Q: What is the target, and where does the binder sit?

A: It is nicotinic acid mononucleotide adenyltransferase from the FCB group. The site is a broad surface of strands and loops, rich in aromatic residues, met by two helices of a 78-residue minibinder.

Q: The target sequence is: MSKILLLYLLLFFFSCSSKNHEITYHDNGKIKYDVIYKDNKLDGIAMTYDDTGTLINKSNYFNNQLHGEWIDYYPSGNIQHVINYSFNLKNGEEIWYYESGNIKSKIVYKSDKILIDMIRWNDNGEIISD

The starting binder is: MSEEEKKEKKEKKKKRLKEEAEEIVEDMEDLAEQFARIKPSPDSSPAEEIIEQAHFNHFKKELTDWFGYLIRVLKKLK

Co-folded model of the target and the binder:
């Protein structure tokens, strides 16, 4: 095997081990998924869009594990739901919002265990949980 | 506290628990509607399959957690 061919094979294998930024599209040409992965695993930011071009979700991964924020959006673009993860475990605040931007509910987790139980509000800011 | 004040406090607590259960059901409906916005392709690429599976796994976990929240509230109404 020539040294030049071996060098190309080595460069190919090292390139295949790097992170990939992949963008996929709906049939209408609008972005569907915008993801970062490495070795067929989610590793970085992942974005999901509907077929009108509106952001549905932004999530953070490390080696296919949720790590960082998981954010769901209303069709308006306002934040609907935020979950904090550490290596697939809920760790920190989980907050739902009304479309107004007012807090709807909050739970605090420590490694998937409830640290502070759910508090719920109506859209007028009044607590409706005990 | 008078007996009437105790009864009124008890009825207010029950009303708040019923309202909380109704809001949890609405949140579960919103979760399902949000998940329905994701449109998997029958011919998904390897990258699309990974993110689509991640969304499905997350939806299943969230729905399970929300059932747990609802069950806890309903038990308090008992």
């Amino acid at each position: 095997m020539s040294k030049i061919l071996l060098l190309y094979l080595l460069l190919f294998f090292f390139s295949c081990s790097s992170k990939n930024h992949e963008i996929t599209y709906h049939d209408n040409g609008k972005i569907k998924y915008d993801v970062i992965y490495k070795d067929n695993k989610l590793d970085g930011i992942a974005m999901t869009y509907d077929d009108t071009g509106t952001l549905i979700n932004k999530s953070n991964y490390f080696n296919n594990q949720l790590h960082g924020e998981w954010i769901d959006y209303y069709p308006s673009g306002n934040i609907q739901h935020v979950i904090n993860y550490s290596f697939n475990l809920k760790n920190g605040e989980e907050i739902w919002y009304y479309e107004s931007g007012n807090i709807k509910s909050k739970i605090v987790y420590k490694s998937d265990k409830i640290l502070i139980d759910m508090i719920r509000w109506n859209d007028n800011g009044e607590i409706i949980s005990d | 506290m008078s007996e009437e004040e105790k009864k009124e406090k008890k009825e207010k607590k029950k009303k708040r628990l019923k309202e909380e259960a109704e809001e949890i059901v609405e949140d579960m409906e919103d979760l399902a509607e949000q998940f329905a916005r994701i449109k998997p392709s029958p011919d998904s690429s390897p990258a699309e399959e990974i993110i689509e599976q991640a969304h499905f796994n997350h939806f299943k976990k969230e729905l399970t957690d929300w059932f747990g929240y609802l069950i806890r509230v309903l038990k308090k109404l008992k």

How should I read the comparisons?

A: All structures and outcomes are predictions, with no experiment behind them. Each variant is compared with the reference, the best design so far. Edited residues are the binder's; their contact partners are the target's.

Q: What happens with His58 to Gln and Glu62 to Gln?

A: His58 touches Trp70 and hydrogen-bonds to Tyr85; Glu62 pairs with Lys90 but lies near Glu94. The variant is predicted to be beneficial and becomes the reference. Gln58 keeps both contacts, adding Ile83 and a hydrogen bond to Lys90, while Gln62 rests on Trp96. Relieving repulsion from Glu94 may contribute.

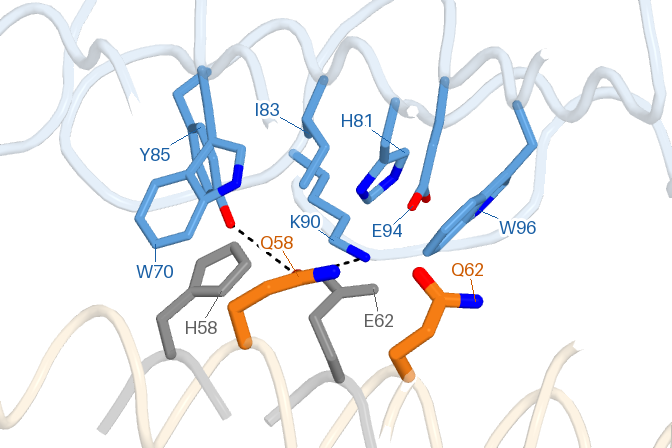
His58 to Gln and Glu62 to Gln, with old side chains gray, new ones orange, and target residues, including Lys90 and Glu94, blue. The close-ups each come from a single predicted structure, whose polar contacts are dashed; the text follows the consensus of the predictions, so the two can differ.

Q: And Lys39 to Asn with Ile50 to Val?

A: Lys39, in the loop, touches His26; Ile50, on the second helix, meets Leu42 and Asn64. The pair is predicted to be neutral and is not kept. Asn39's backbone bonds to Lys32 and Val50 retains Leu42, which may suffice.

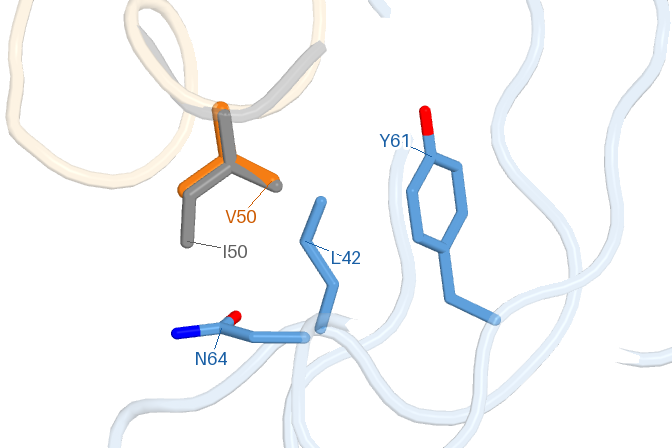
Ile50 to Val, with target Leu42, Tyr61 and Asn64.

Q: What about Glu52 to Met and Gln62 to Tyr?

A: Glu52 hydrogen-bonds to Tyr33, and Gln62 lies against Trp96. This variant underperforms in silico. Met52 only grazes Tyr33 and Tyr62 finds no new partner, so the lost hydrogen bond may go uncompensated.

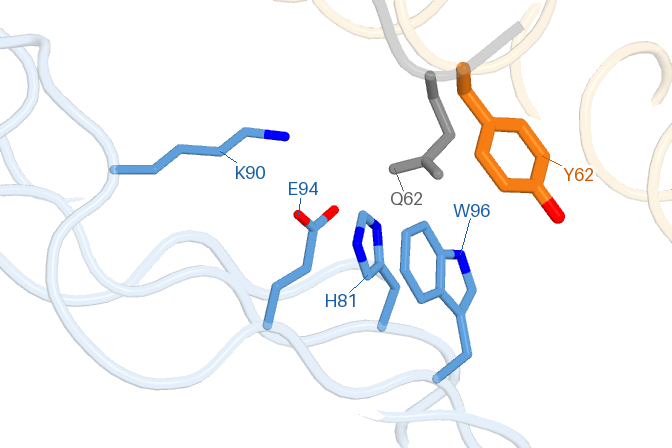
Gln62 to Tyr, with target Glu94 and Trp96.

Q: Arg16 to Tyr with Gln62 to Trp?

A: Arg16, on the first helix, touches Ile128 and forms a salt bridge with Asp130; Gln62 meets Trp96. The result is inferior by the score. Trp62 keeps that contact, but the uncharged Tyr16 has no stable partner, probably loosening this end of the helix.

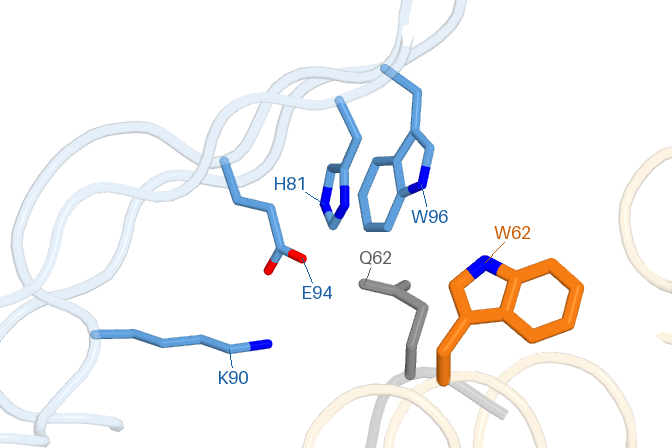
Gln62 to Trp, with target His81 and Trp96.

Q: How do Lys13 to His and Glu23 to Gln fare?

A: Lys13 hardly reaches Asp130, and Glu23 touches Ile128. The variant outperforms the reference in silico and replaces it. His13 stays peripheral, while Gln23 hydrogen-bonds to Tyr98, Arg120 and the Trp121 backbone. An amide both donates and accepts hydrogen bonds, which plausibly suits these mixed partners.

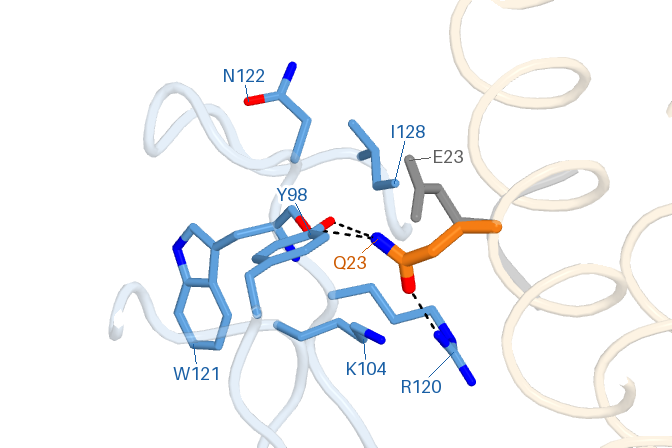
Glu23 to Gln, with target Tyr98, Arg120 and Trp121.

Q: And Glu20 to Leu with Ile38 to Ala?

A: Glu20 lies against Arg120, Ile128 and Ser129, and Ile38 against Ile56. The score is about level, so the reference stays. Leu20 keeps the same neighbors, suggesting charge is dispensable there; the short Ala38 loses Ile56 without evident cost.

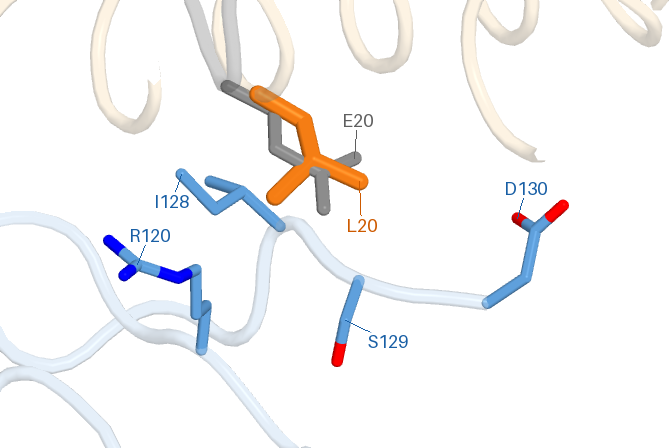
Glu20 to Leu, with target Arg120, Ile128 and Ser129.

Q: What of Glu48 to Tyr and Tyr69 to Lys?

A: Glu48 hydrogen-bonds to Thr24 and touches Tyr33; Tyr69 hydrogen-bonds to Asp117 and touches Met118. The pair is predicted to be strongly deleterious. The binder sits differently, and neither new residue holds a contact. The second helix may have lost anchors near both ends.

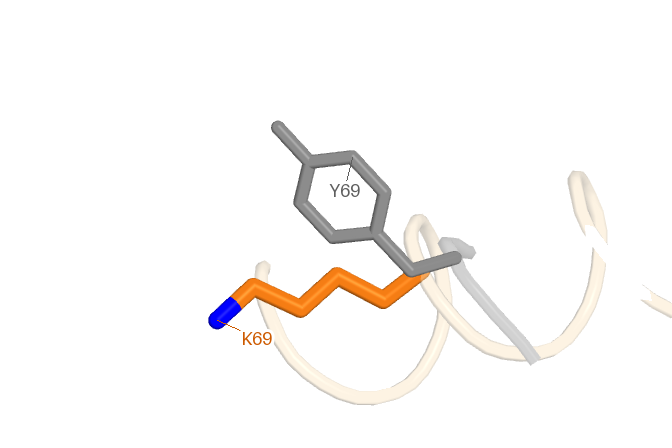
Tyr69 to Lys, with the old binder overlaid on the new pose and no target residue close enough to draw.

Q: His13 back to Lys, with Tyr69 to Arg?

A: His13 just brushes Asp130, while Tyr69 engages Asp117 and Met118. The predicted effect is neutral, and neither edit is kept. Lys13 remains marginal. Arg69 forms a salt bridge with Asp117 and still meets Met118, apparently standing in for tyrosine, although the binder's Arg72 loses its own bridge to Asp117.

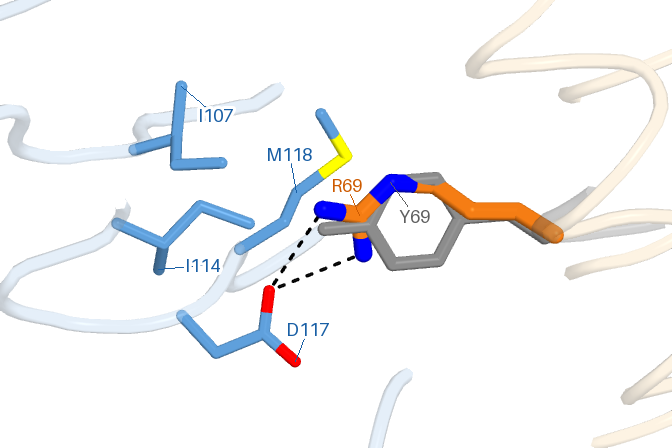
Tyr69 to Arg, with target Asp117 and Met118.

Q: What follows from Arg37 to Asp and Tyr69 to Pro?

A: Arg37 pairs with Asp50, touches Ile56 and Pro75, and bonds to the Tyr73 backbone; Tyr69 holds Asp117 and Met118. The variant is inferior by the score. Both positions lose their contacts. Aspartate probably repels Asp50, and proline may distort the helix.

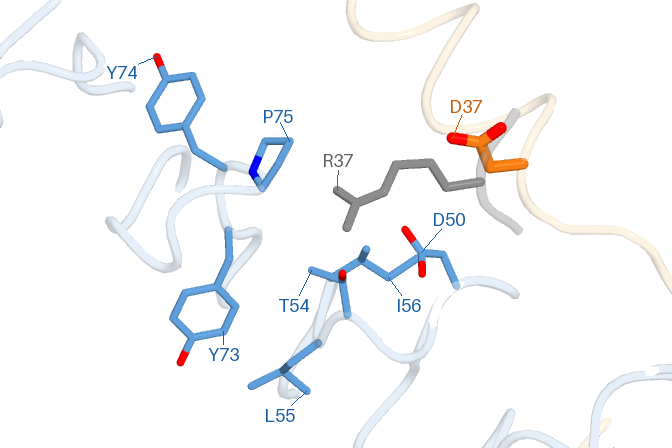
Arg37 to Asp, with target Asp50, Ile56 and Tyr73.

Q: Suppose Glu20 to Leu is combined with Ile50 to Val?

A: Glu20 meets Arg120, Ile128 and Ser129; Ile50 meets Leu42 and Asn64. The combination performs like the reference in silico and is not adopted. Those contacts persist and Val50 adds Tyr61, so preserved packing seems sufficient.

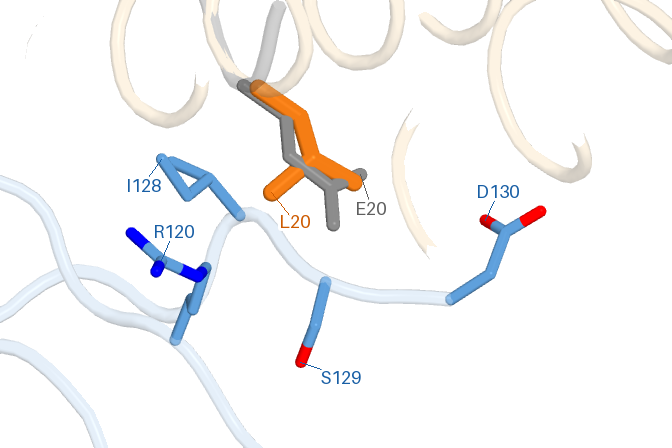
Glu20 to Leu, with target Arg120, Ile128 and Asp130.

Q: And Ile51 to Met with Ala54 to Gln?

A: Ile51 nestles among Tyr33, Val35, Leu42 and Tyr61; Ala54 touches Trp70. These edits are predicted to be deleterious. Met51 trades Leu42 and Tyr61 for Ala46, and Gln54 shifts to Tyr61. Longer side chains may fit this hydrophobic patch less snugly.

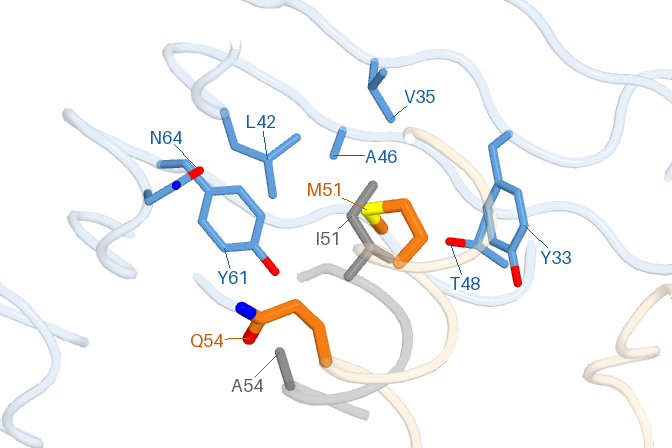
Ile51 to Met and Ala54 to Gln, with target Tyr33, Leu42 and Tyr61.

Q: Ile50 to Tyr with Ile51 to Trp?

A: Both isoleucines touch Leu42, with Ile50 also reaching Asn64 and Ile51 covering the hydrophobic patch. The variant is far inferior by the score. Yet Tyr50 hydrogen-bonds to Asn64, and Trp51 keeps the patch and bonds to Thr48, so local contacts do not explain it. The first helix loses contacts with Asn122 and Ile128, hinting that the bulky rings displace the binder.

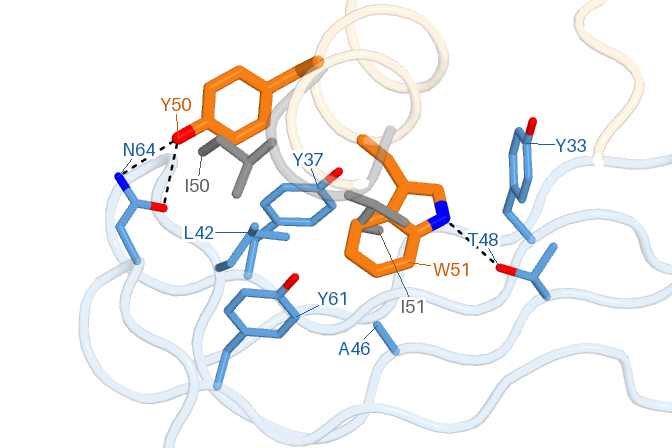
Ile50 to Tyr and Ile51 to Trp, with target Leu42, Thr48 and Asn64.

Q: How about Glu19 to Phe and Gln62 to Tyr?

A: Glu19 hydrogen-bonds to Asn122 and touches Ile128; Gln62 rests on Trp96. The pair underperforms in silico. The rings keep those neighbors, but Phe19 cannot make the hydrogen bond, one possible cause.

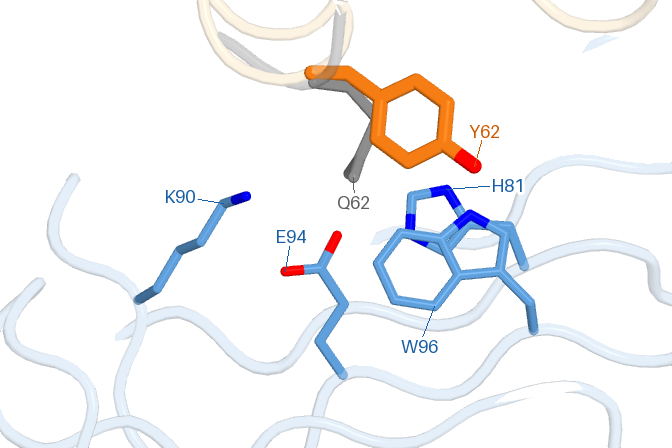
Gln62 to Tyr, with target Lys90 and Trp96.

Q: And Gln23 to Leu with His55 to Val?

A: Gln23 bonds to Tyr98, Arg120 and Trp121; His55 bonds to Thr48 and touches Asn57 and Trp70. The change is predicted to be deleterious. Leu23 retains only Ile128 and Val55 only Trp70, suggesting that nonpolar packing cannot replace these hydrogen bonds.

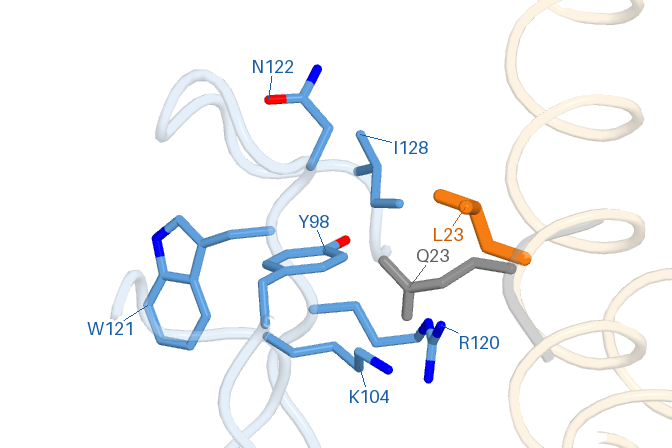
Gln23 to Leu, with target Tyr98, Arg120 and Ile128.

Q: What about Ile24 to Asp and Tyr69 to Phe?

A: Ile24 leans on Arg120, and Tyr69 bonds to Asp117 beside Met118. This variant is inferior by the score. Asp24 gains a salt bridge to Arg120 as the binder's Asp27 loses its own. Phe69 meets Ile107 and Met118 but lacks the hydroxyl for Asp117. Merely swapping bridges may not offset that loss.

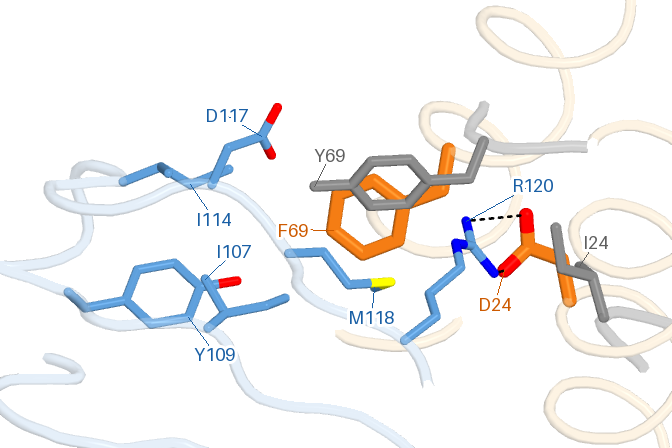
Ile24 to Asp and Tyr69 to Phe, with target Asp117, Met118 and Arg120.

Q: Gln23 to Trp with Asp65 to Arg?

A: Gln23 holds its hydrogen-bond network, whereas Asp65 scarcely reaches Tyr109. The variant underperforms in silico. Trp23 only lies against Lys104 and Arg120. Arg65 pairs with Glu94 and bonds to Tyr109 but approaches the positive Lys90. The lost network and that repulsion may outweigh the gains.

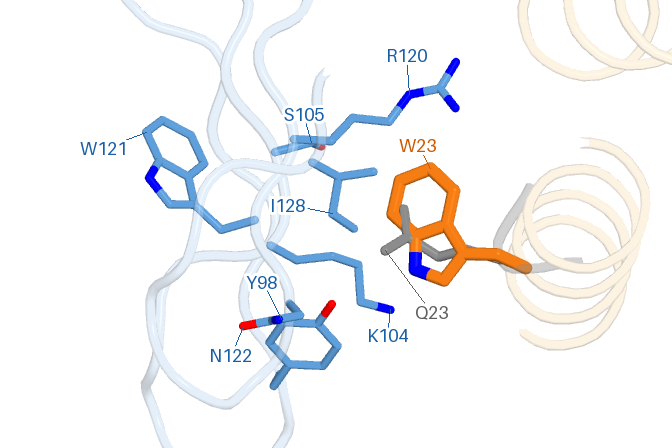
Gln23 to Trp, with target Tyr98, Lys104 and Arg120.

Q: And Glu19 to Lys with Gln62 to His?

A: Glu19 engages Asn122 and Ile128, and Gln62 touches Trp96. The edits are predicted to be deleterious. His62 keeps Trp96 and adds a hydrogen bond to Glu94, but Lys19 makes no lasting contact, which may cost more.

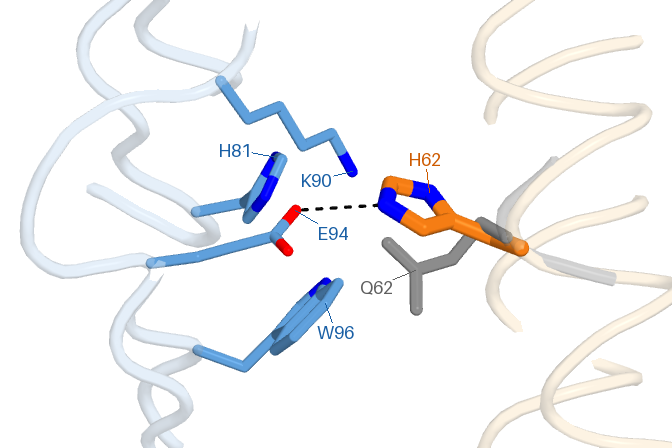
Gln62 to His, with target Glu94 and Trp96.

Q: Which design is best overall?

A: The one carrying Lys13 to His, Glu23 to Gln, His58 to Gln and Glu62 to Gln. It is far superior to the start by the score, with a confidently predicted interface.

Its sequence is: MSEEEKKEKKEKHKKRLKEEAEQIVEDMEDLAEQFARIKPSPDSSPAEEIIEQAHFNQFKKQLTDWFGYLIRVLKKLK

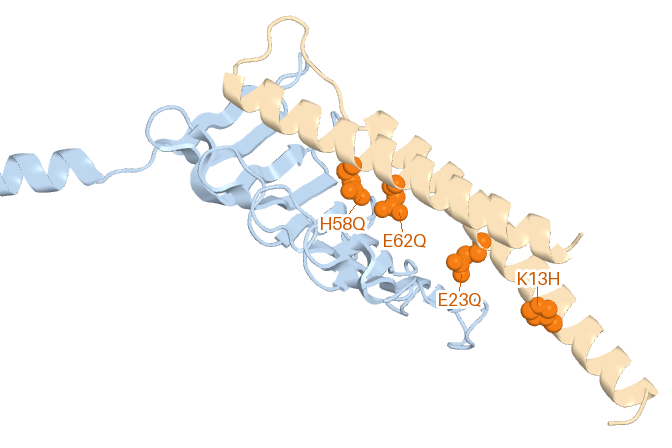
The final complex, with the target pale blue, the binder pale orange, and side chains that differ from the start as orange spheres.

Q: What does this target want from a binder?

A: Since the edits come in pairs, individual roles are inferred. On the binder's first helix, the predictions favor an amide at position 23 for the target's Tyr98, Arg120 and Trp121, a hydrogen-bonding glutamate at 19, and arginines at 16 and 37 facing target aspartates.

On the second helix, they favor isoleucine at 51 in the hydrophobic patch, a small residue at 54, hydrogen bonds from Glu48, Glu52 and His55, and glutamines at 58 and 62. Position 69 suits tyrosine or arginine, both of which reach the target's Asp117 and Met118. Leucine at 20 and valine at 50 appear tolerated.

They disfavor large rings at 50 and 51 together, and trading hydrogen bonds for nonpolar bulk. Every variant with a ring at 62 also underperforms, though each loses a polar contact elsewhere.